Side-chain swaps in a minibinder against a RelE/StbE family toxin

The chemical problem at this site was to cover hydrophobic side chains that lay among acidic residues and exposed backbone, much of it in loops. A binder had to supply nonpolar surface without leaving those polar groups buried and unpaired. The target was a type II toxin-antitoxin system mRNA interferase toxin of the RelE/StbE family, from the Patescibacteria group, and the binder was a helical protein of 67 residues. All structures and binding outcomes below came from computational prediction, and none was measured.

Target sequence: MKIAKSPSFKDSFEKRGNEKLKSALERRLKLFVDDPFHKWLHNHPLKGEYAGHRSINITGDYRAIYIPDGSGCAIFIEFGTHDQLYGK

Starting binder: SAEEYEAMFSRVMDELGVTDPEDRALLAMHGRGWVASGLYTKEEVERKFRTMVERFKRSKAEDEANQ

Here is the predicted structure of the unmutated complex.
Amino acid sequence: MKIAKSPSFKDSFEKRGNEKLKSALERRLKLFVDDPFHKWLHNHPLKGEYAGHRSINITGDYRAIYIPDGSGCAIFIEFGTHDQLYGK
Amino acid sequence: SAEEYEAMFSRVMDELGVTDPEDRALLAMHGRGWVASGLYTKEEVERKFRTMVERFKRSKAEDEANQ
Repeated sequence: MKIAKSPSFKDSFEKRGNEKLKSALERRLKLFVDDPFHKWLHNHPLKGEYAGHRSINITGDYRAIYIPDGSGCAIFIEFGTHDQLYGK
Repeated sequence: SAEEYEAMFSRVMDELGVTDPEDRALLAMHGRGWVASGLYTKEEVERKFRTMVERFKRSKAEDEANQ
């Protein structure tokens, strides 16, 4: 699996991330590439305004939202806590 | 070849009972990523794909049980 980080993902990570979260993200993206349905990832489809998107767990309450593009690439769209992503 | 990989993805998904076209597309996407990486032999890709489909089925069943 190839990973792409969209501008919106990069912006959300710059706003919400830190060095510990960067390390956690890197570890979880490596796991995602090798074992995308590993139980720690909780890789699942989203509903509502994120219909067509999927979520993986990073650490604690942090999630990464992505779109599978069908060509062997996962496009990561946004990073944040559950409340930041879904709380509106 | 690409055709041989696609046939193997389809065979594994048929064997393991994954019929939903959207699910099949998602799983094949991951398989294509491993093929494109150039890091794996054909045998290794098949093993990884089979393991992934098995884990996908457990994950999906778990999500549905929690709905």

In the starting model, binder helix 2 laid Leu26, Leu27, Met29 and His30 across a target surface that included Met1, Phe32, Pro36, Phe37 and Pro68. Helix 3 added Met52 and Phe56 against target Phe37, while its Lys48 and Arg55 formed salt bridges with target Asp34 and Asp35, respectively. Every swap was made in the binder, and each step was compared with the current lead, initially the starting design.

Step 1. Met29Val was predicted to bring a loss in affinity. Met29 had rested against target Met1, Pro68, Gly70 and Gly72. The shorter, branched valine kept three of these partners but exchanged Pro68 for Asp69, a shift that did not by itself establish the cause. The starting design remained the current lead.

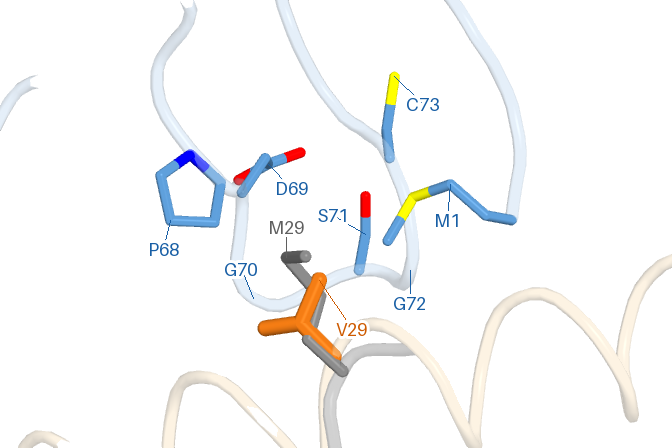
Met29Val near target Met1 and Pro68 through Cys73, with the old side chain gray, the new one orange and target residues blue. These views use one predicted model apiece and draw its polar contacts as dashes; some don't hold up in repeat predictions, and the text doesn't count them.

Step 2. Introduced together, Lys48Glu and Gln67Leu severely impaired predicted binding. Lys48 had formed a salt bridge with target Asp34 and a hydrogen bond to its backbone, whereas Gln67 had only grazed target Lys47. The variant could not be placed reliably on the target. Repulsion between Glu48 and that aspartate was a plausible cause, although the swaps were not separated, and neither was kept.

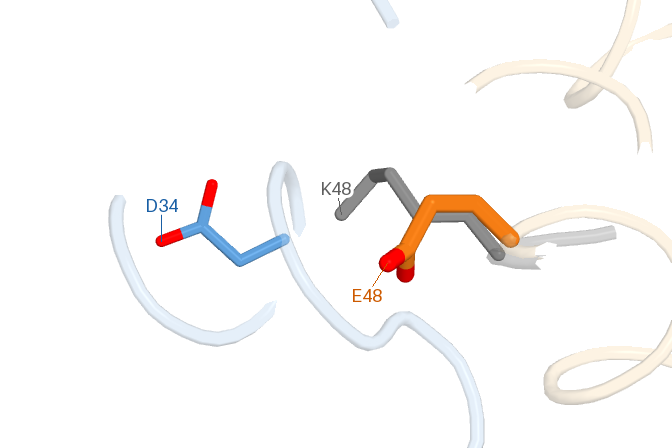
Lys48Glu beside target Asp34.

Step 3. In the His30Phe, Asp63Glu variant, modelled binding was stronger than in the current lead. Phe30 kept the histidine's contacts with target Met1, Phe32 and Pro36 and also reached Phe37. Residue 63, on helix 3, stayed at the margin near target Asn43 and His44. A nonpolar ring probably suited the hydrophobic patch better than a polar imidazole, but the gain could be credited only to the pair. This variant became the current lead.

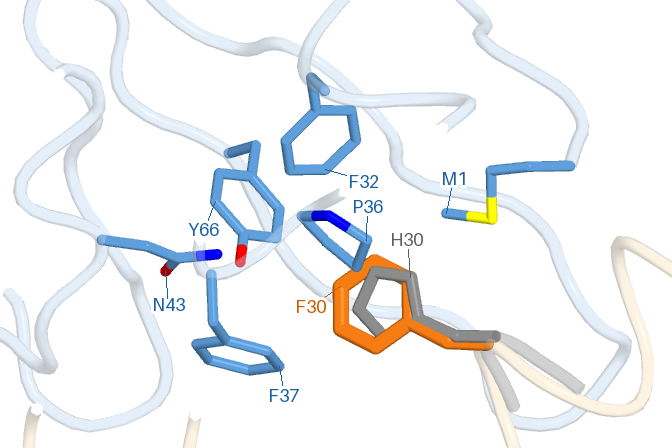
His30Phe among target Met1, Phe32, Pro36, Phe37, Asn43 and Tyr66.

Step 4. In the Arg55Tyr variant, the predicted interaction was weakened. Tyrosine still lay against target Asp35, but it replaced the arginine's salt bridge with no polar bond of its own. A bulky ring beside an unpaired carboxylate may have been a poor match, and the swap was dropped.

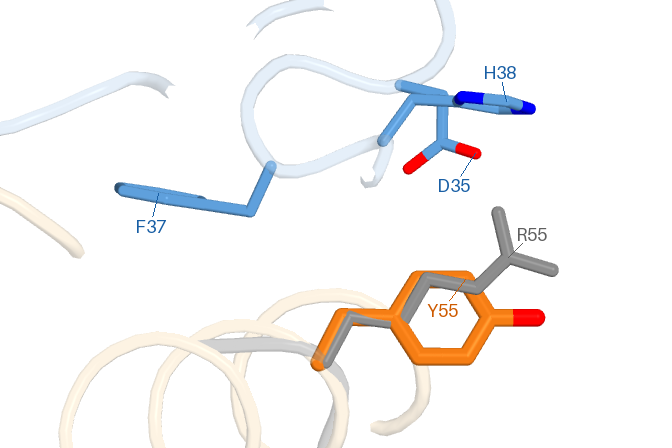
Arg55Tyr with target Asp35, Phe37 and His38.

Step 5. The predicted result of Leu26Val, Leu27Met, Met29Ala and Ser59Thr was a large loss in affinity. Val26 lost target Phe37 and Pro68, keeping only Arg54, and Ala29 merely brushed the surface that methionine had covered. Met27 still met target Phe37, while Thr59 gained a hydrogen bond to that residue's backbone and a contact with target Lys39. Elsewhere, the hydrogen bonds from binder Gly33 and Lys48 to the backbone of target Met1 and Asp34 disappeared. Thinner packing along helix 2 probably outweighed the gains, though no single swap could be blamed. All four were discarded.

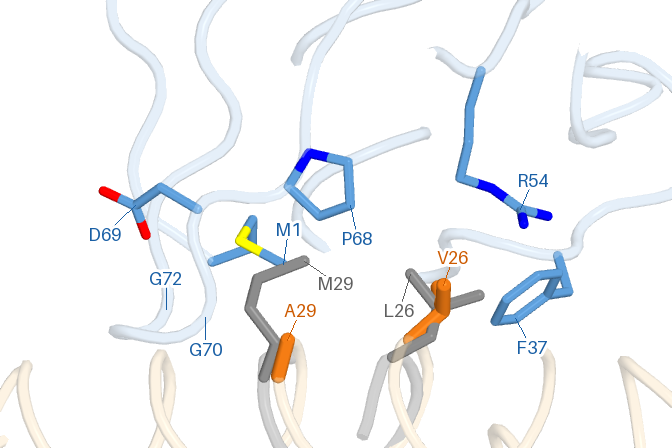
Met29Ala and Leu26Val with target Met1, Phe37, Arg54, Pro68 and neighbouring residues.

Step 6. Placed in the current lead, Phe56Val greatly impaired computed binding. Valine still touched target Phe37, but binder Leu27 lost that ring and binder Met52 lost target Pro36. New contacts elsewhere, including binder Phe30 with target Tyr66, did not compensate. The large ring at position 56 seemed to support the surrounding hydrophobic cluster, and it was retained.

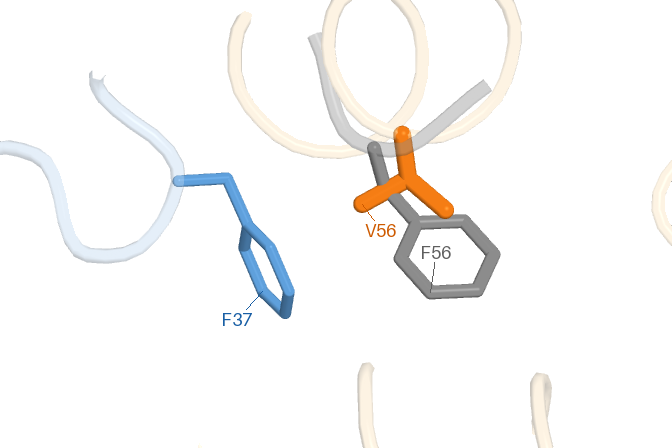
Phe56Val beside target Phe37.

Step 7. With Leu26Phe and Ser37Gly, predicted binding was far weaker than in the current lead. Phe26 met the same target residues as leucine, namely Phe37, Arg54 and Pro68. Gly37 gave up the serine's faint contact with target Met1, which binder Met29 also lost, while Glu63 settled against target His44. These modest shifts did not explain so large a decline. Crowding by the ring or loosening of helix 2 by glycine was possible, and both swaps were set aside.

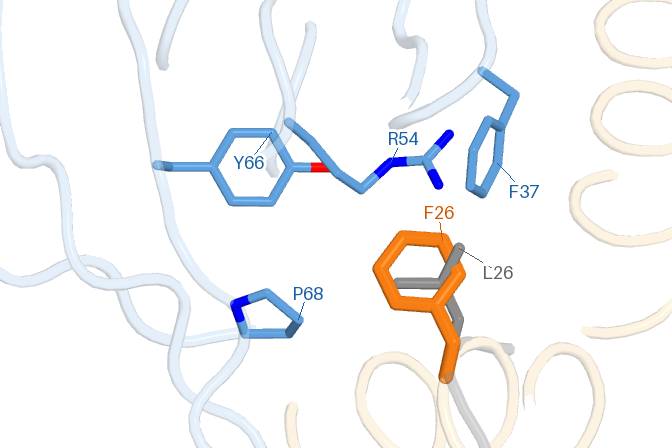
Leu26Phe among target Phe37, Arg54, Tyr66 and Pro68.

Step 8. In the Gly33Glu, Phe56Met variant, the modelled interaction was greatly weakened. Gly33 had formed a backbone-to-backbone hydrogen bond with target Met1, and Phe56 had lain against target Phe37, but no dependable arrangement emerged for the variant. Glutamate may have obstructed the close approach of the backbones, and methionine removed a ring that step 6 had suggested was important. Their effects could not be separated, and the current lead stood.

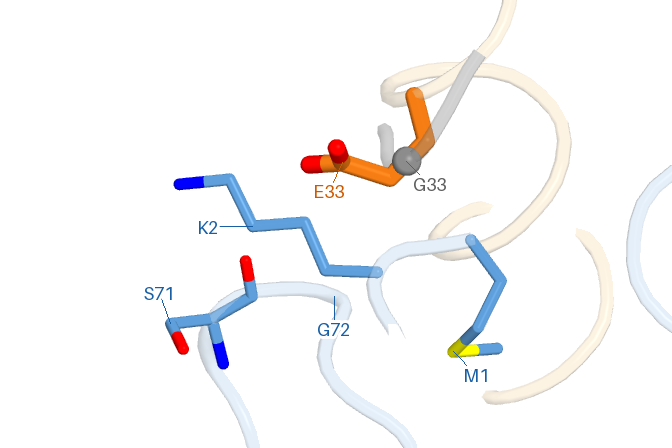
Gly33Glu near target Met1, Lys2, Ser71 and Gly72.

Step 9. Met29Val, now made in the design carrying Phe30 and Glu63, gave a predicted gain in affinity. Methionine had touched target Met1, Pro68, Gly70, Gly72 and Cys73, whereas valine sat against Pro68, Asp69 and Gly72. Binder Trp34 picked up target Met1, and Phe30 extended to target Tyr66. The smaller side chain may have let these aromatic neighbours settle more closely. The contrast with step 1 showed that the value of a swap could depend on the rest of the sequence. Val29 was carried forward.

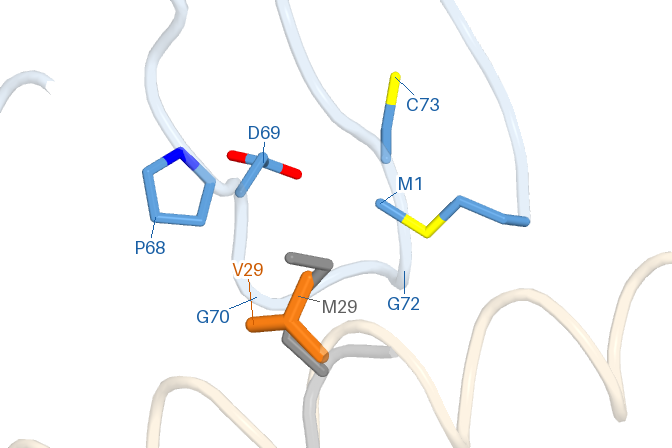
Met29Val with target Met1, Pro68, Asp69, Gly70, Gly72 and Cys73.

Step 10. Added to the current lead, Val29Asp and Arg55Asn left predicted binding about the same. In place of the valine's packing, Asp29 touched target Met1 and Gly70 and hydrogen-bonded to the backbone of Gly70, Ser71 and Gly72, but it lay near the like charge of target Asp69. Asn55 replaced the salt bridge to target Asp35 with a hydrogen bond. Binder Arg32 and Gly33 lost their hydrogen bonds to the target backbone, and Trp34 lost target Met1. Gains and losses apparently cancelled, and neither swap was adopted.

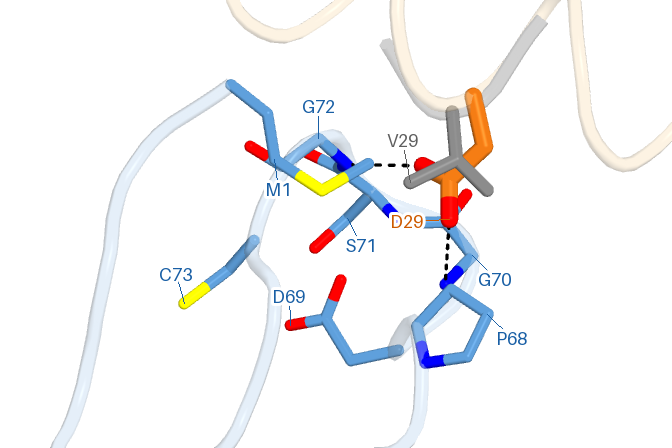
Val29Asp near target Met1 and Pro68 through Cys73.

Step 11. In the Gly33Ser, Arg58Asp variant, computed binding was weaker than in the current lead. Ser33 touched target Gly72 but lacked the glycine's backbone bond to target Met1. Binder Trp34 also lost target Met1, and Phe30 lost target Tyr66. Residue 58 had no stable contact in either form. Even a small side chain at position 33 may therefore have displaced helix 2, although the charge reversal could have contributed. The pair was dropped.

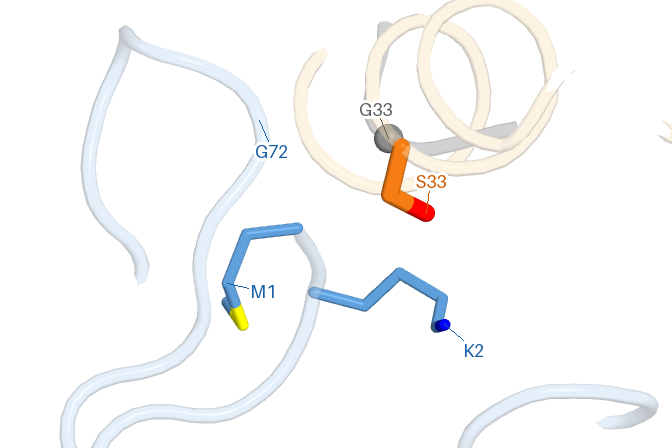
Gly33Ser near target Met1, Lys2 and Gly72.

Step 12. With Arg55Asn alone, the predicted interaction was essentially preserved. Like arginine, asparagine lay against target Phe37, and it gave target Asp35 a hydrogen bond instead of a salt bridge. Read alongside the tyrosine of step 4, this suggested that a polar bond to the aspartate mattered more than a positive charge. The current lead kept Arg55.

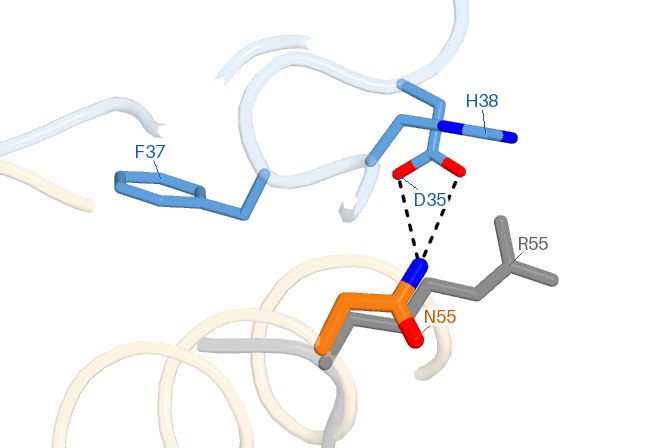
Arg55Asn with target Asp35, Phe37 and His38.

Step 13. The prediction for Glu3Ala, Glu22Ala, Val29Asp and Met52Leu was a loss in affinity. Residues 3 and 22 had no lasting target contact before or after. Asp29 again bonded to the backbone of target Gly70 through Gly72, close to Asp69, and Leu52 kept the methionine's partners, target Pro36 and Phe37. However, binder Leu26 and Leu27 both lost target Phe37, and Phe30 lost target Tyr66. Because Asp29 had been tolerated in step 10, the branched Leu52 may have disturbed this cluster, but it was not tested alone. None of the four was kept.

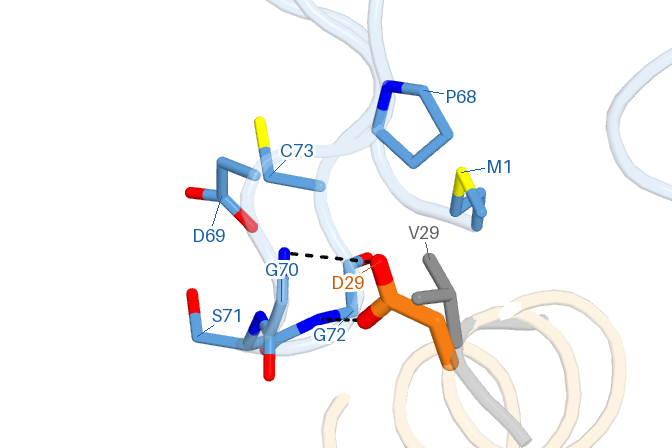
Val29Asp with target Met1, Pro68, Asp69, Gly70, Ser71, Gly72 and Cys73.

Step 14. Made in the current lead, Phe30Val impaired modelled binding. Valine kept target Met1 and Pro36 but no longer reached Phe32, Phe37 or Tyr66. Binder Val29 shifted from target Pro68 to Met1, while Gly33 and Trp34 lost their hold on that methionine. Hydrophobicity alone appeared insufficient without the reach of a ring, and Phe30 stayed.

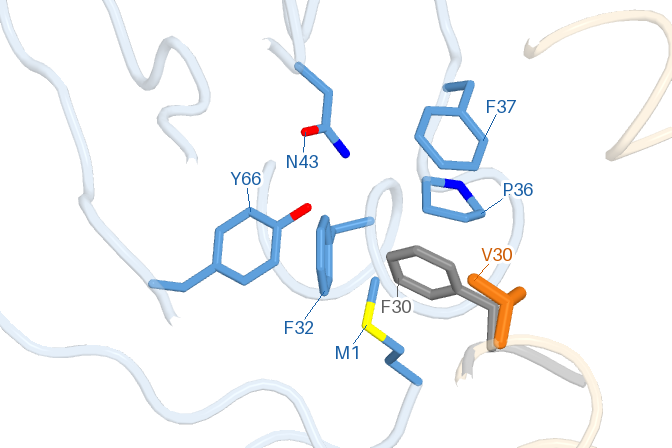
Phe30Val among target Met1, Phe32, Pro36, Phe37, Asn43 and Tyr66.

Step 15. With Tyr5His, Glu22Ala, Glu54Arg and Arg55Asn, predicted binding was stronger than in the current lead. Residues 5, 22 and 54 made no consistent target contact in either form. Asn55 hydrogen-bonded to target Asp35 and lay against Phe37, as in step 12, where it had made no real difference. The contacts therefore did not explain the gain. Removing two negative charges may have helped near the acidic target loops, but this was not tested separately. All four swaps entered the current lead.

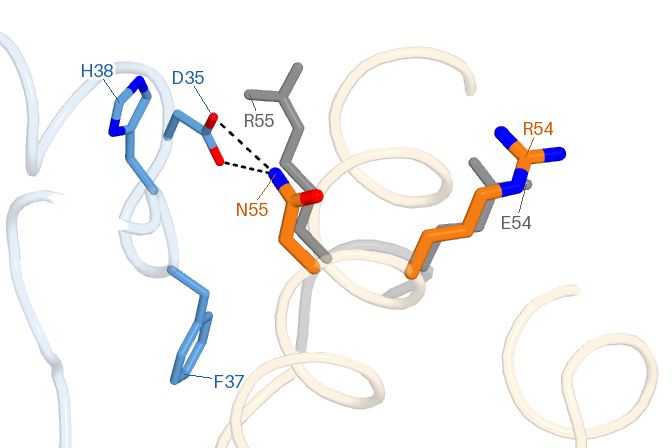
Arg55Asn and Glu54Arg, shown with target Asp35, Phe37 and His38.

Step 16. In the Phe56Leu variant, the computed interaction was weakened. Leucine still touched target Phe37, but binder Leu27 lost that contact, as it had with valine in step 6. The decline was smaller than with valine, although in a different background, and it again suggested that the full ring helped organize its neighbours. Phe56 was retained.

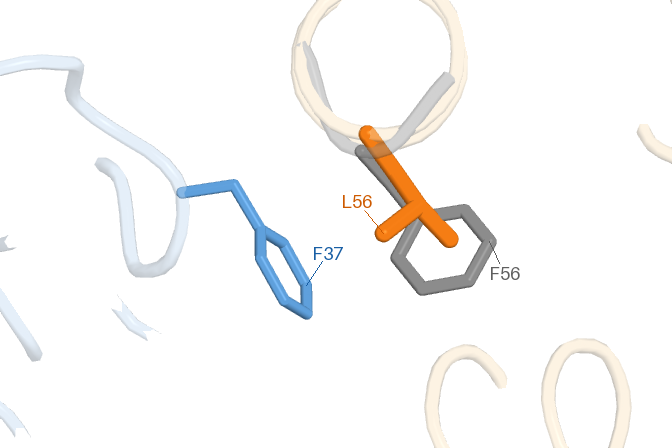
Phe56Leu beside target Phe37.

The best design overall was that of step 15, which carried Tyr5His, Glu22Ala, Met29Val, His30Phe, Glu54Arg, Arg55Asn and Asp63Glu. It was predicted to bind far better than the starting design, and its interface was modelled with confidence.

Final binder: SAEEHEAMFSRVMDELGVTDPADRALLAVFGRGWVASGLYTKEEVERKFRTMVRNFKRSKAEEEANQ

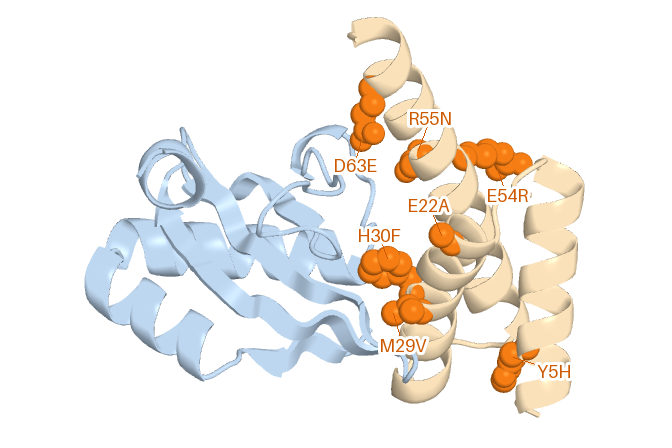
The final complex, with the target pale blue, the binder pale orange and side chains that differ from the start shown as orange spheres.

Taken together, the predictions favored a closely fitted hydrophobic cluster around target Phe37, supplied by binder Leu26, Leu27, Phe30, Met52 and Phe56. Phenylalanine was preferred to the smaller aliphatic residues tried at positions 30 and 56, with Phe30 also spanning target Met1, Phe32, Pro36 and Tyr66. In the design carrying Phe30 and Glu63, a compact valine was favored over methionine at position 29, against target Pro68. Gly33 allowed a backbone bond with target Met1, flanked by hydrogen bonds from binder Arg32 and Trp34 to the backbone of target Gly70 and Val33.

At the acidic edge, the predictions favored keeping binder Lys48 opposite target Asp34 and giving target Asp35 a polar partner at position 55, either arginine or asparagine. They most clearly disfavored shrinking the rings at 30 and 56 or placing tyrosine at 55. On the less certain evidence of combined swaps, they also argued against a negative charge at 48, a side chain at 33, and either shortening or enlarging Leu26.